Supplementary note: side-chain substitutions in a nanobody against a bacterial DUF433 domain-containing protein

The surface covered by the nanobody was a compact, mixed patch of the target, formed by helical segments and the loops beside them. It combined acidic side chains with a histidine, exposed hydrophobic residues and a glycine whose backbone was open to hydrogen bonding. The target was a DUF433 domain-containing protein from Bacteria, and the sequence used may be one domain of it.

Target sequence: MVIPEELKEVLAAQPEIISGAVRFKGTRVPVQALLDTLGHGLPVSDFLEGFPDVTAEQALAVVQWQQNVARQTFGLELVA

Starting nanobody sequence: QVQLVESGGGLVQAGGSLRLSCAASGSISDFFKVGWYRQAPGKERELVAAILIRRGKTYYADSVKGRFTISRDNAKNTVYLQMNSLKPEDTAVYYCAAVRRGTGDDYWGQGTQVTVSS

Structures and outcomes alike were computed: a predictive model supplied each complex, and the effect of each substitution was inferred from it, not measured. Residues are numbered sequentially along each chain, not by an antibody scheme. A variant replaced the parent only when its predicted binding was stronger.

In the starting model, CDR1 of the binder placed Phe32 against target Asp46, Phe47, Gly50 and Phe51, and Lys33 on target His40. In CDR2, binder Leu52 packed on target Leu42 and Asp46, Arg54 paired with target Glu49, and both Arg55 and Lys57 paired with target Asp46. Binder Tyr59 and the framework residue Leu47 lay against target His40. In CDR3, Arg101 held target Glu49, and the backbone of Gly102 hydrogen-bonded to that of target Gly50.

The first variant combined Phe32Tyr in CDR1 with Gly102Ala + Thr103Val in CDR3. Predicted binding was stronger, and all three substitutions passed into the parent. Phe32 had made only packing contacts; Tyr32 kept those with target Phe47, Gly50 and Phe51 and added a hydrogen bond to target Thr37. Ala102 retained the backbone bond to target Gly50, and residue 103 stayed at the margin of the interface. Binder Lys33 and Leu47 no longer packed on target His40. The tyrosine hydroxyl plausibly helped, but the three changes were not separated.

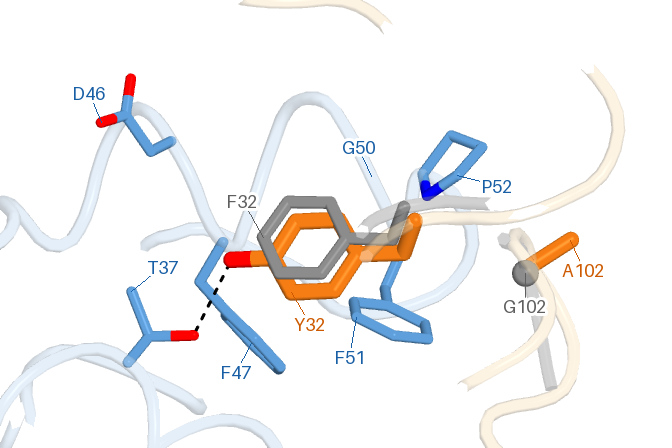
Phe32Tyr + Gly102Ala in close-up, with the old side chains gray, the new ones orange and target residues, including Thr37, Phe47 and Gly50, blue. These views use one predicted model apiece and draw its polar contacts as dashes; a bond that most other predictions lack is treated as absent in the text.

Tyr32His + Lys57Arg + Ala102Phe altered one residue in each CDR. The result was much weaker predicted binding. In the parent, Tyr32 bonded to target Thr37 and packed on Phe47, Gly50 and Phe51, Lys57 formed a salt bridge with target Asp46, and Ala102 made its backbone bond to target Gly50. The variant's model was too uncertain for any replacement contacts to be read. Loss of the larger tyrosine ring may have contributed, although the blame cannot be divided among the three.

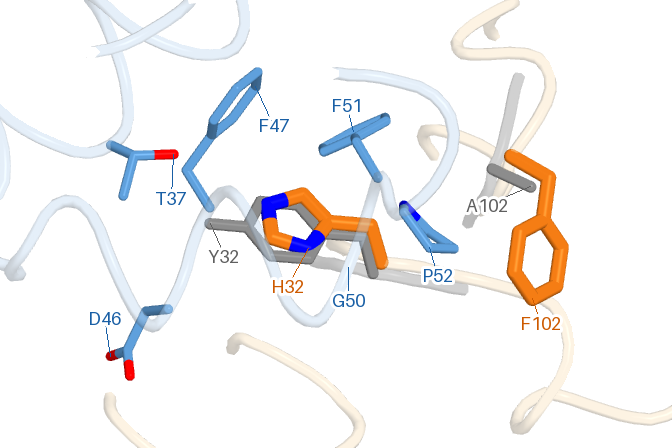
Tyr32His + Ala102Phe in close-up, with target Thr37, Phe47, Gly50 and Phe51 among the residues drawn.

Lys57His then changed a CDR2 residue alone. Predicted binding was much weaker. Lys57 had packed on target Leu42 and Asp46 and formed a salt bridge with Asp46; His57 still packed on Leu42 and made a hydrogen bond to Asp46. Binder Arg54 also gained packing on target Glu49. An ionic contact had given way to a hydrogen bond, but the contacts as a whole did not account for so large a drop.

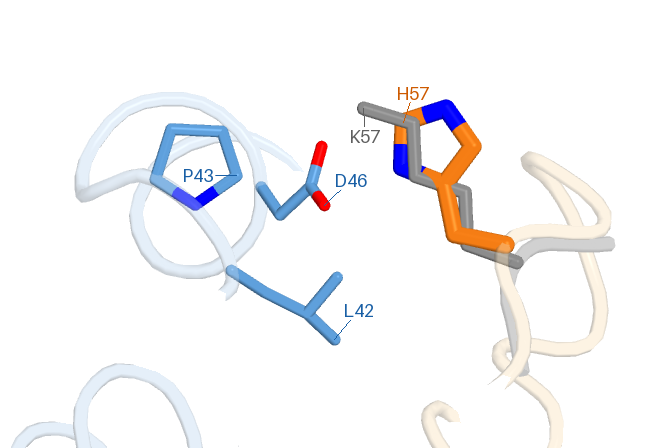
Lys57His in close-up, with target Leu42, Pro43 and Asp46.

In CDR3, Val103Ser replaced a small hydrophobic side chain with a smaller, polar one. This variant, too, had much weaker predicted binding. Val103 had made only marginal contact with target Arg28, Val29, Pro30 and Phe51, and no reliable placement was obtained for Ser103. Serine may suit this partly hydrophobic neighborhood less well, though such slight contacts leave much unexplained.

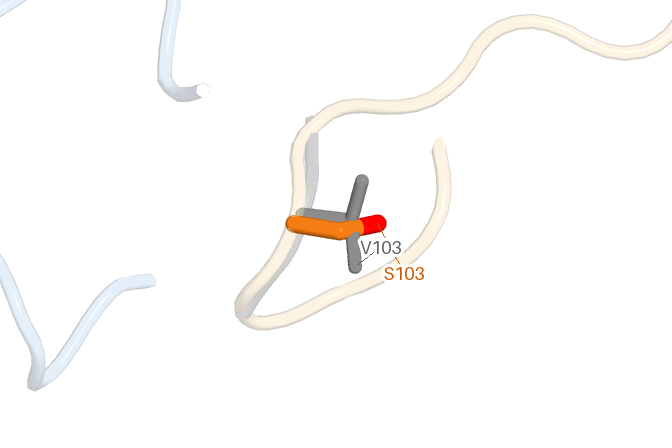
Val103Ser in close-up, with no target residue close enough to be drawn.

Arg55Ile + Ala102Val + Gly104Glu brought together one CDR2 and two CDR3 substitutions. Predicted binding fell by a large margin. Arg55 had formed a salt bridge with target Asp46 and packed on Glu49, Ala102 had bonded through its backbone to target Gly50, and Gly104 had lain at the edge near target Pro30 and Phe51. None of the new side chains was placed with confidence. Isoleucine has no charge with which to pair with Asp46, a likely contribution to the loss, but the other two changes could have mattered as much.

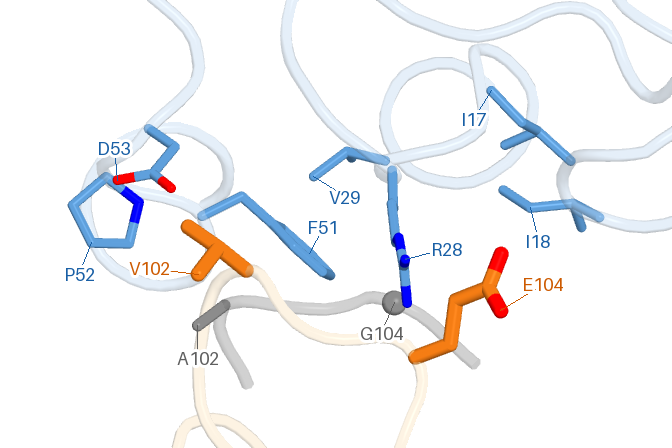
Ala102Val + Gly104Glu in close-up, with target Arg28, Val29, Phe51 and Pro52 among the residues drawn.

Leu52Ser tested the CDR2 residue that packed on target Leu42 and Asp46. Much weaker binding was predicted. The modelled complex was not dependable enough to show what Ser52 touched. The small, polar serine probably could not replace the hydrophobic contact that leucine made with Leu42.

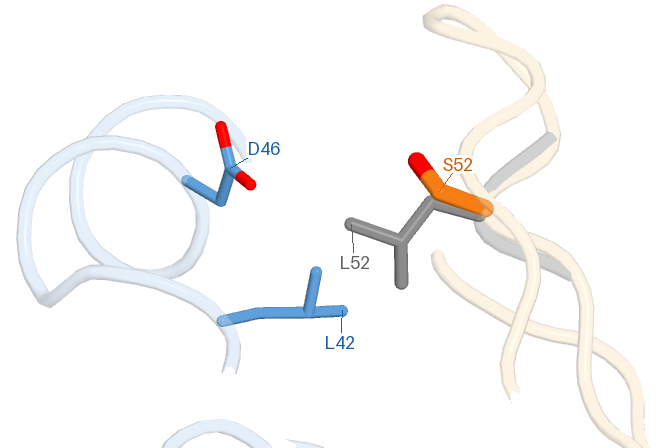
Leu52Ser in close-up, laid onto the earlier design's pose, with target Leu42 and Asp46.

Arg101Lys kept a positive charge in CDR3 but changed the group carrying it. The variant was predicted to bind much more weakly. Arg101 had both a salt bridge with target Glu49 and a hydrogen bond to that residue's backbone; no trustworthy contacts could be assigned to Lys101. Positive charge alone was apparently insufficient, perhaps because lysine offers fewer hydrogen-bonding groups than arginine.

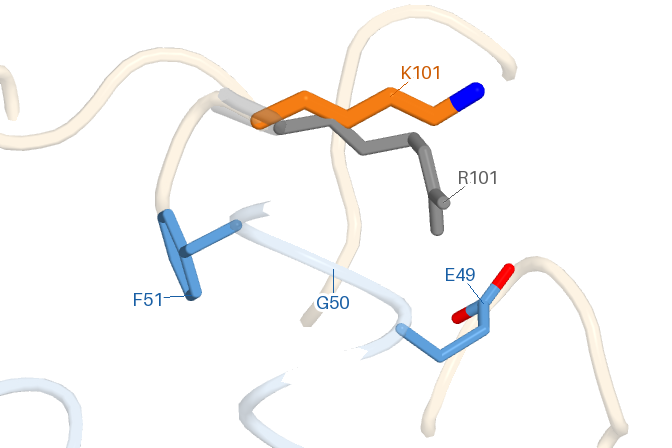
Arg101Lys in close-up, laid onto the earlier design's pose, with target Glu49, Gly50 and Phe51.

Tyr59Phe removed a single hydroxyl at the end of CDR2. Even so, predicted binding was much weaker. Tyr59 had packed on target His40, and the position of Phe59 was left unsettled. Since the parent model showed no hydrogen bond from Tyr59 to the target, the contacts did not explain the loss.

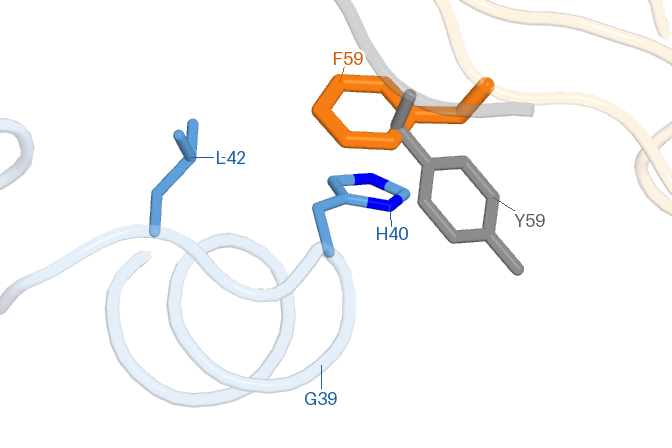
Tyr59Phe in close-up, with target Gly39, His40 and Leu42.

Tyr59Ala took away the whole aromatic ring at the same position. Here predicted binding was stronger, and Ala59 entered the parent. Tyr59 had packed on target His40; Ala59 touched both His40 and Leu42, while binder Lys33 and Leu47 again packed on His40. The smaller side chain may have given these neighbors room to approach the histidine.

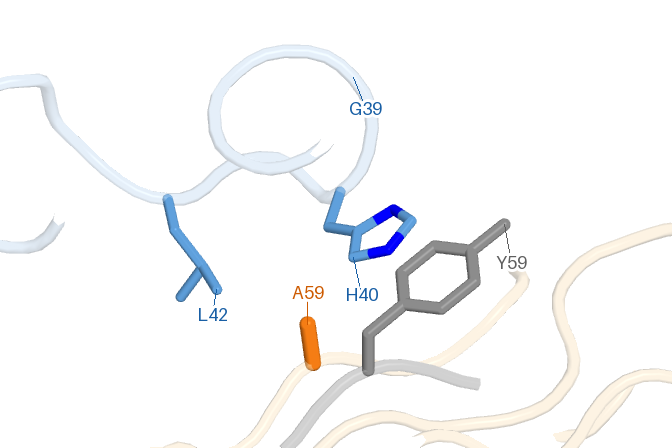
Tyr59Ala in close-up, with target Gly39, His40 and Leu42.

With Ala59 in place, Leu52Ile exchanged one hydrophobic side chain for another of the same size but different shape. Predicted binding became much weaker. Leu52 had packed on target Leu42 and Asp46, whereas Ile52 packed on His40 and Leu42. Around it, binder Lys33 exchanged its hydrogen bond to target His40 for a salt bridge with Asp36, and Tyr32 lost packing on target Asp46 and Phe47. Arg54 gained packing on target Glu49, and Val99 on Phe51. The loss may reflect this wider rearrangement, since position 52 remained hydrophobic.

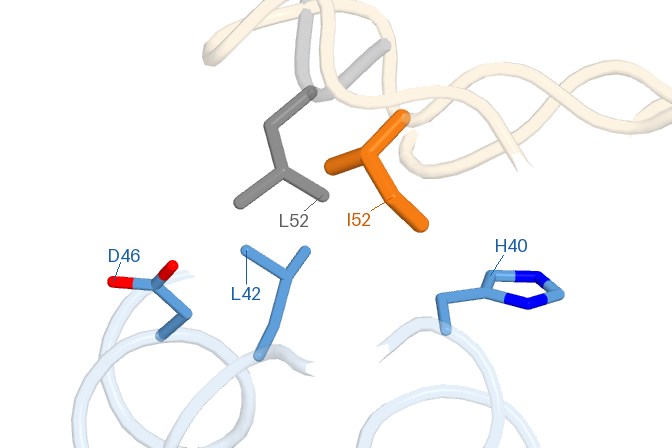
Leu52Ile in close-up, with target His40, Leu42 and Asp46.

Gly104Met put a long side chain where CDR3 had none. Predicted binding was again much weaker. Gly104 had only skirted target Pro30 and Phe51, and the model gave no firm position for Met104. The added bulk was probably hard to accommodate at this edge.

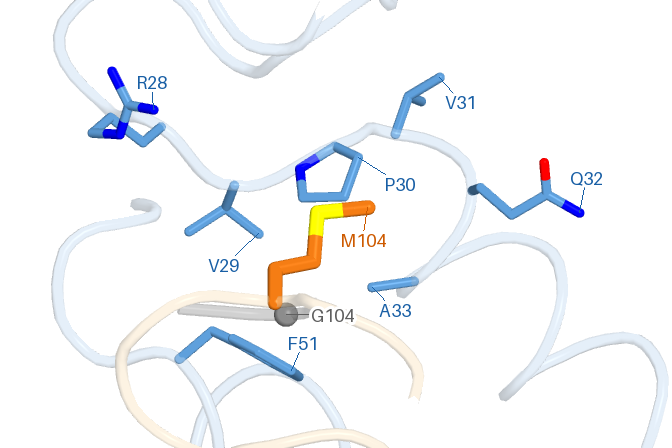
Gly104Met in close-up, laid onto the earlier design's pose, with target Arg28, Val29, Pro30 and Phe51 among the residues drawn.

Lys57His was made again, now beside Ala59 instead of Tyr59. This time predicted binding was stronger, and His57 joined the parent. Lys57 had packed on target Leu42 and formed a salt bridge with Asp46; His57 hydrogen-bonded to Asp46 and packed on it. Binder Arg55 gained a hydrogen bond to the backbone of target Ser45 and packing on Asp46. Because residue 59 was the only difference between the two parents, the value of histidine evidently depended on that neighbor in these predictions.

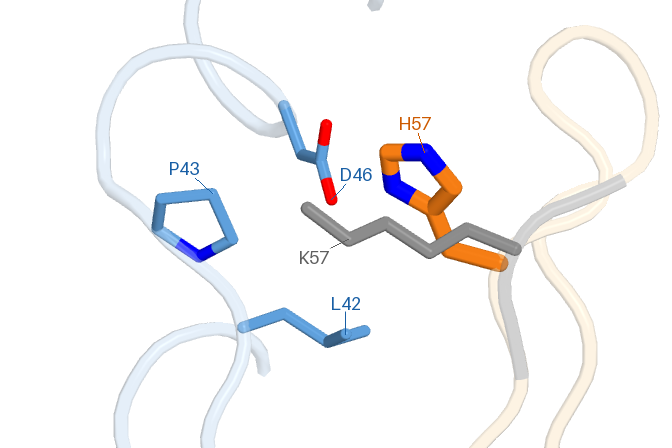
Lys57His in close-up, with target Leu42, Pro43 and Asp46.

Ala59Gln introduced a longer, polar side chain in CDR2. Much weaker predicted binding followed. Ala59 had packed on target His40, but Gln59 could not be placed reliably. Its extra length and polarity probably suited this close contact poorly.

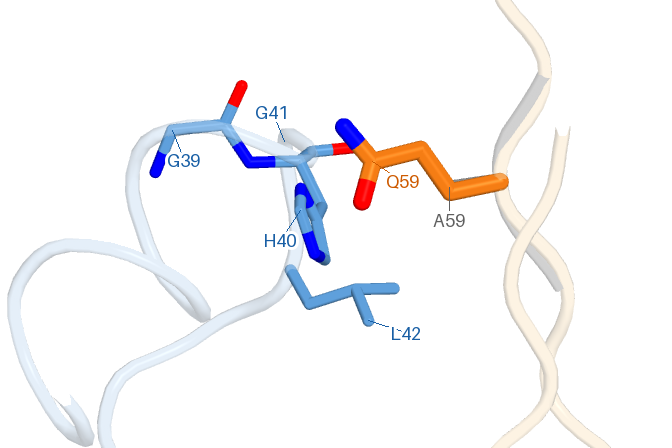
Ala59Gln in close-up, laid onto the earlier design's pose, with target Gly39, His40, Gly41 and Leu42.

Lys33Glu + Arg100Phe + Ala102Tyr changed CDR1 and CDR3 together. The combination had weaker predicted binding, a plain loss but not a large one. Glu33 kept the hydrogen bond to target His40 but lost the packing that Lys33 had made there. Phe100, like Arg100, only grazed target Phe51. Tyr102 preserved the backbone bond to target Gly50 and added packing on Pro52. A negative charge near the target's acidic residues may have been unfavorable, but no single change can be held responsible.

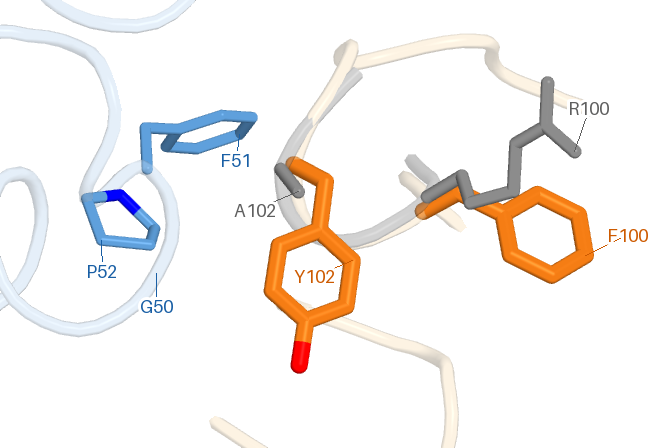
Arg100Phe + Ala102Tyr in close-up, with target Gly50, Phe51 and Pro52.

Val99Phe enlarged a hydrophobic side chain in CDR3. Its predicted binding was much weaker. Val99 had made slight contact with target Phe51, and the model could not fix Phe99 in a credible position. The larger ring may simply have been too bulky there.

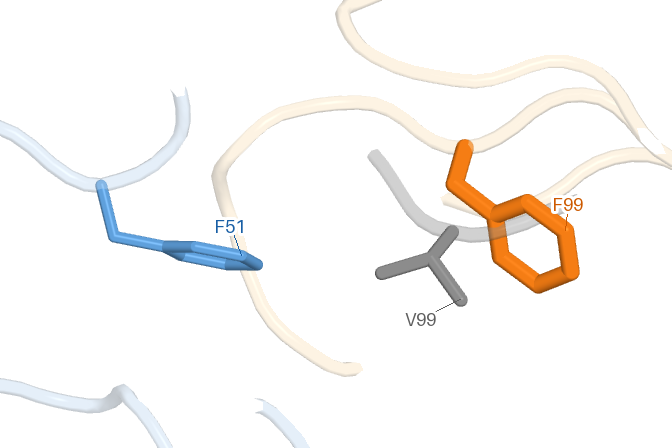
Val99Phe in close-up, with target Phe51.

Leu52Ile was also repeated, now with His57 in the parent. Predicted binding was essentially unchanged, and the parent with Leu52 was kept. Ile52 packed on target Leu42 and Asp46, just as leucine had. Binder Ala59 shifted its packing from target His40 to Leu42, and Lys33 lost its packing on His40. Preservation of the main hydrophobic contact fits the neutral result.

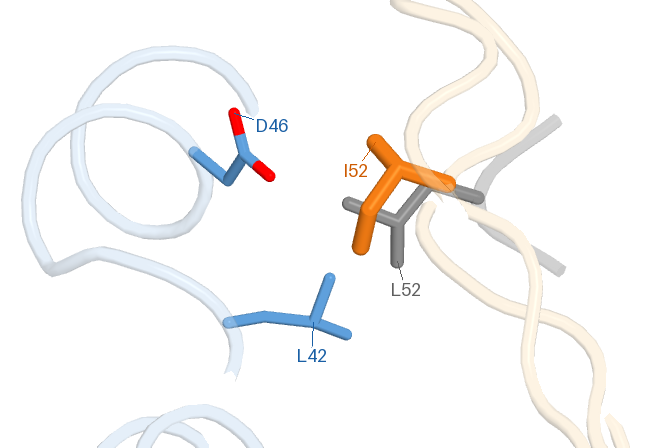
Leu52Ile in close-up, with target Leu42 and Asp46.

Ala102Gly removed a methyl group from CDR3. It left predicted binding about the same, so Ala102 stayed. Both residues made the backbone hydrogen bond to target Gly50. As that contact does not use the side chain, the methyl group probably mattered little.

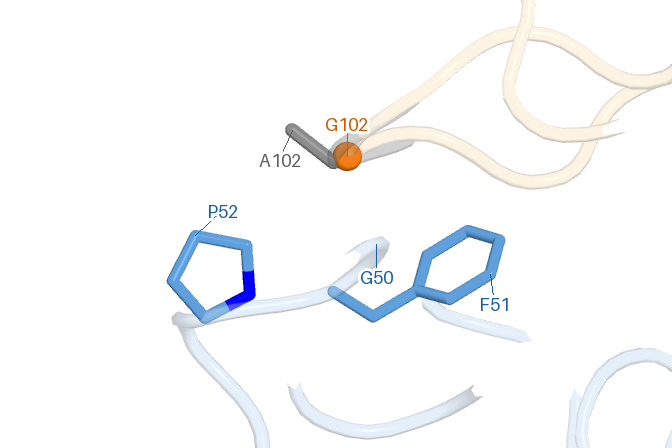
Ala102Gly in close-up, with target Gly50, Phe51 and Pro52.

Leu52Phe placed an aromatic ring in the middle of CDR2. Predicted binding was weaker. Leu52 had packed on target Leu42 and Asp46; Phe52 packed on Thr37, His40 and Leu42 instead. Binder Lys33 lost both contacts with target His40 and paired with Asp36, while Tyr32 lost packing on Asp46. Arg54 gained packing on target Glu49, and His57 a hydrogen bond to the backbone of His40. The larger ring probably displaced its neighbors, and the new contacts did not compensate.

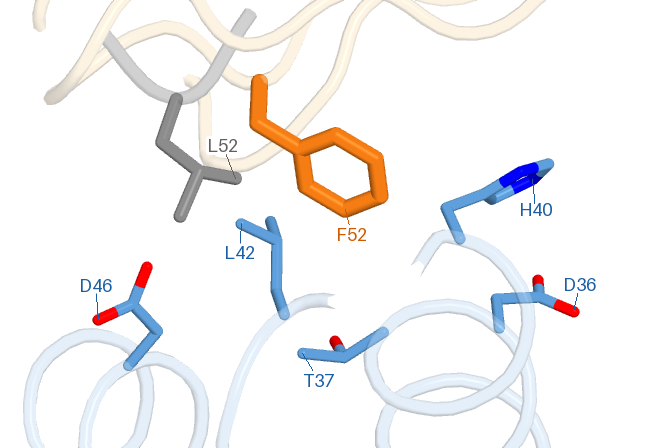
Leu52Phe in close-up, with target Asp36, Thr37, His40, Leu42 and Asp46.

The best design overall was therefore the parent carrying Phe32Tyr + Lys57His + Tyr59Ala + Gly102Ala + Thr103Val. Its predicted binding was much stronger than that of the starting nanobody, and its interface was modelled with confidence.

Final nanobody sequence: QVQLVESGGGLVQAGGSLRLSCAASGSISDFYKVGWYRQAPGKERELVAAILIRRGHTAYADSVKGRFTISRDNAKNTVYLQMNSLKPEDTAVYYCAAVRRAVGDDYWGQGTQVTVSS

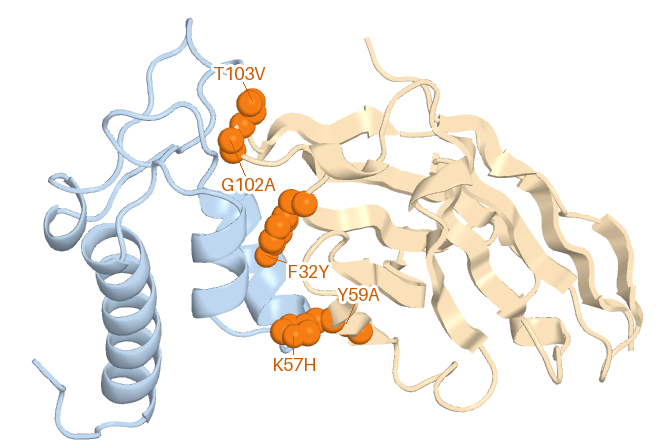
The whole final complex, with the target pale blue, the binder pale orange and the side chains that differ from the start shown as orange spheres.

Taken together, the predictions favored a binder that met the target's acidic residues with well-placed basic and polar groups and kept its hydrophobic contacts compact. Arginine was favored at binder position 101, where lysine did not substitute for it against target Glu49. Arg54 and Arg55 paired with target Glu49 and Asp46; Arg54 was never varied, and Arg55 was replaced only in a combination, so their individual importance remains open. Tyrosine at position 32 could both bond to target Thr37 and pack on the Phe47 to Phe51 surface, although its benefit was never isolated. Lys33 served target His40, with the case against glutamate there similarly unresolved.

Position 52 called for a medium-sized aliphatic side chain facing target Leu42: leucine was dependable, isoleucine was tolerated only in the final context, and serine and phenylalanine were disfavored. Alanine was the best residue tried at position 59, and it was beside alanine that histidine at 57 became favorable toward target Asp46. At position 102, glycine and alanine were equivalent, consistent with a contact made by the backbone to target Gly50. The predictions advised against enlarging Val99, adding a long side chain at Gly104 or making Val103 polar, even though these residues touched the target only lightly. They also favored retesting a substitution when a neighbor changed, as positions 52 and 57 both showed.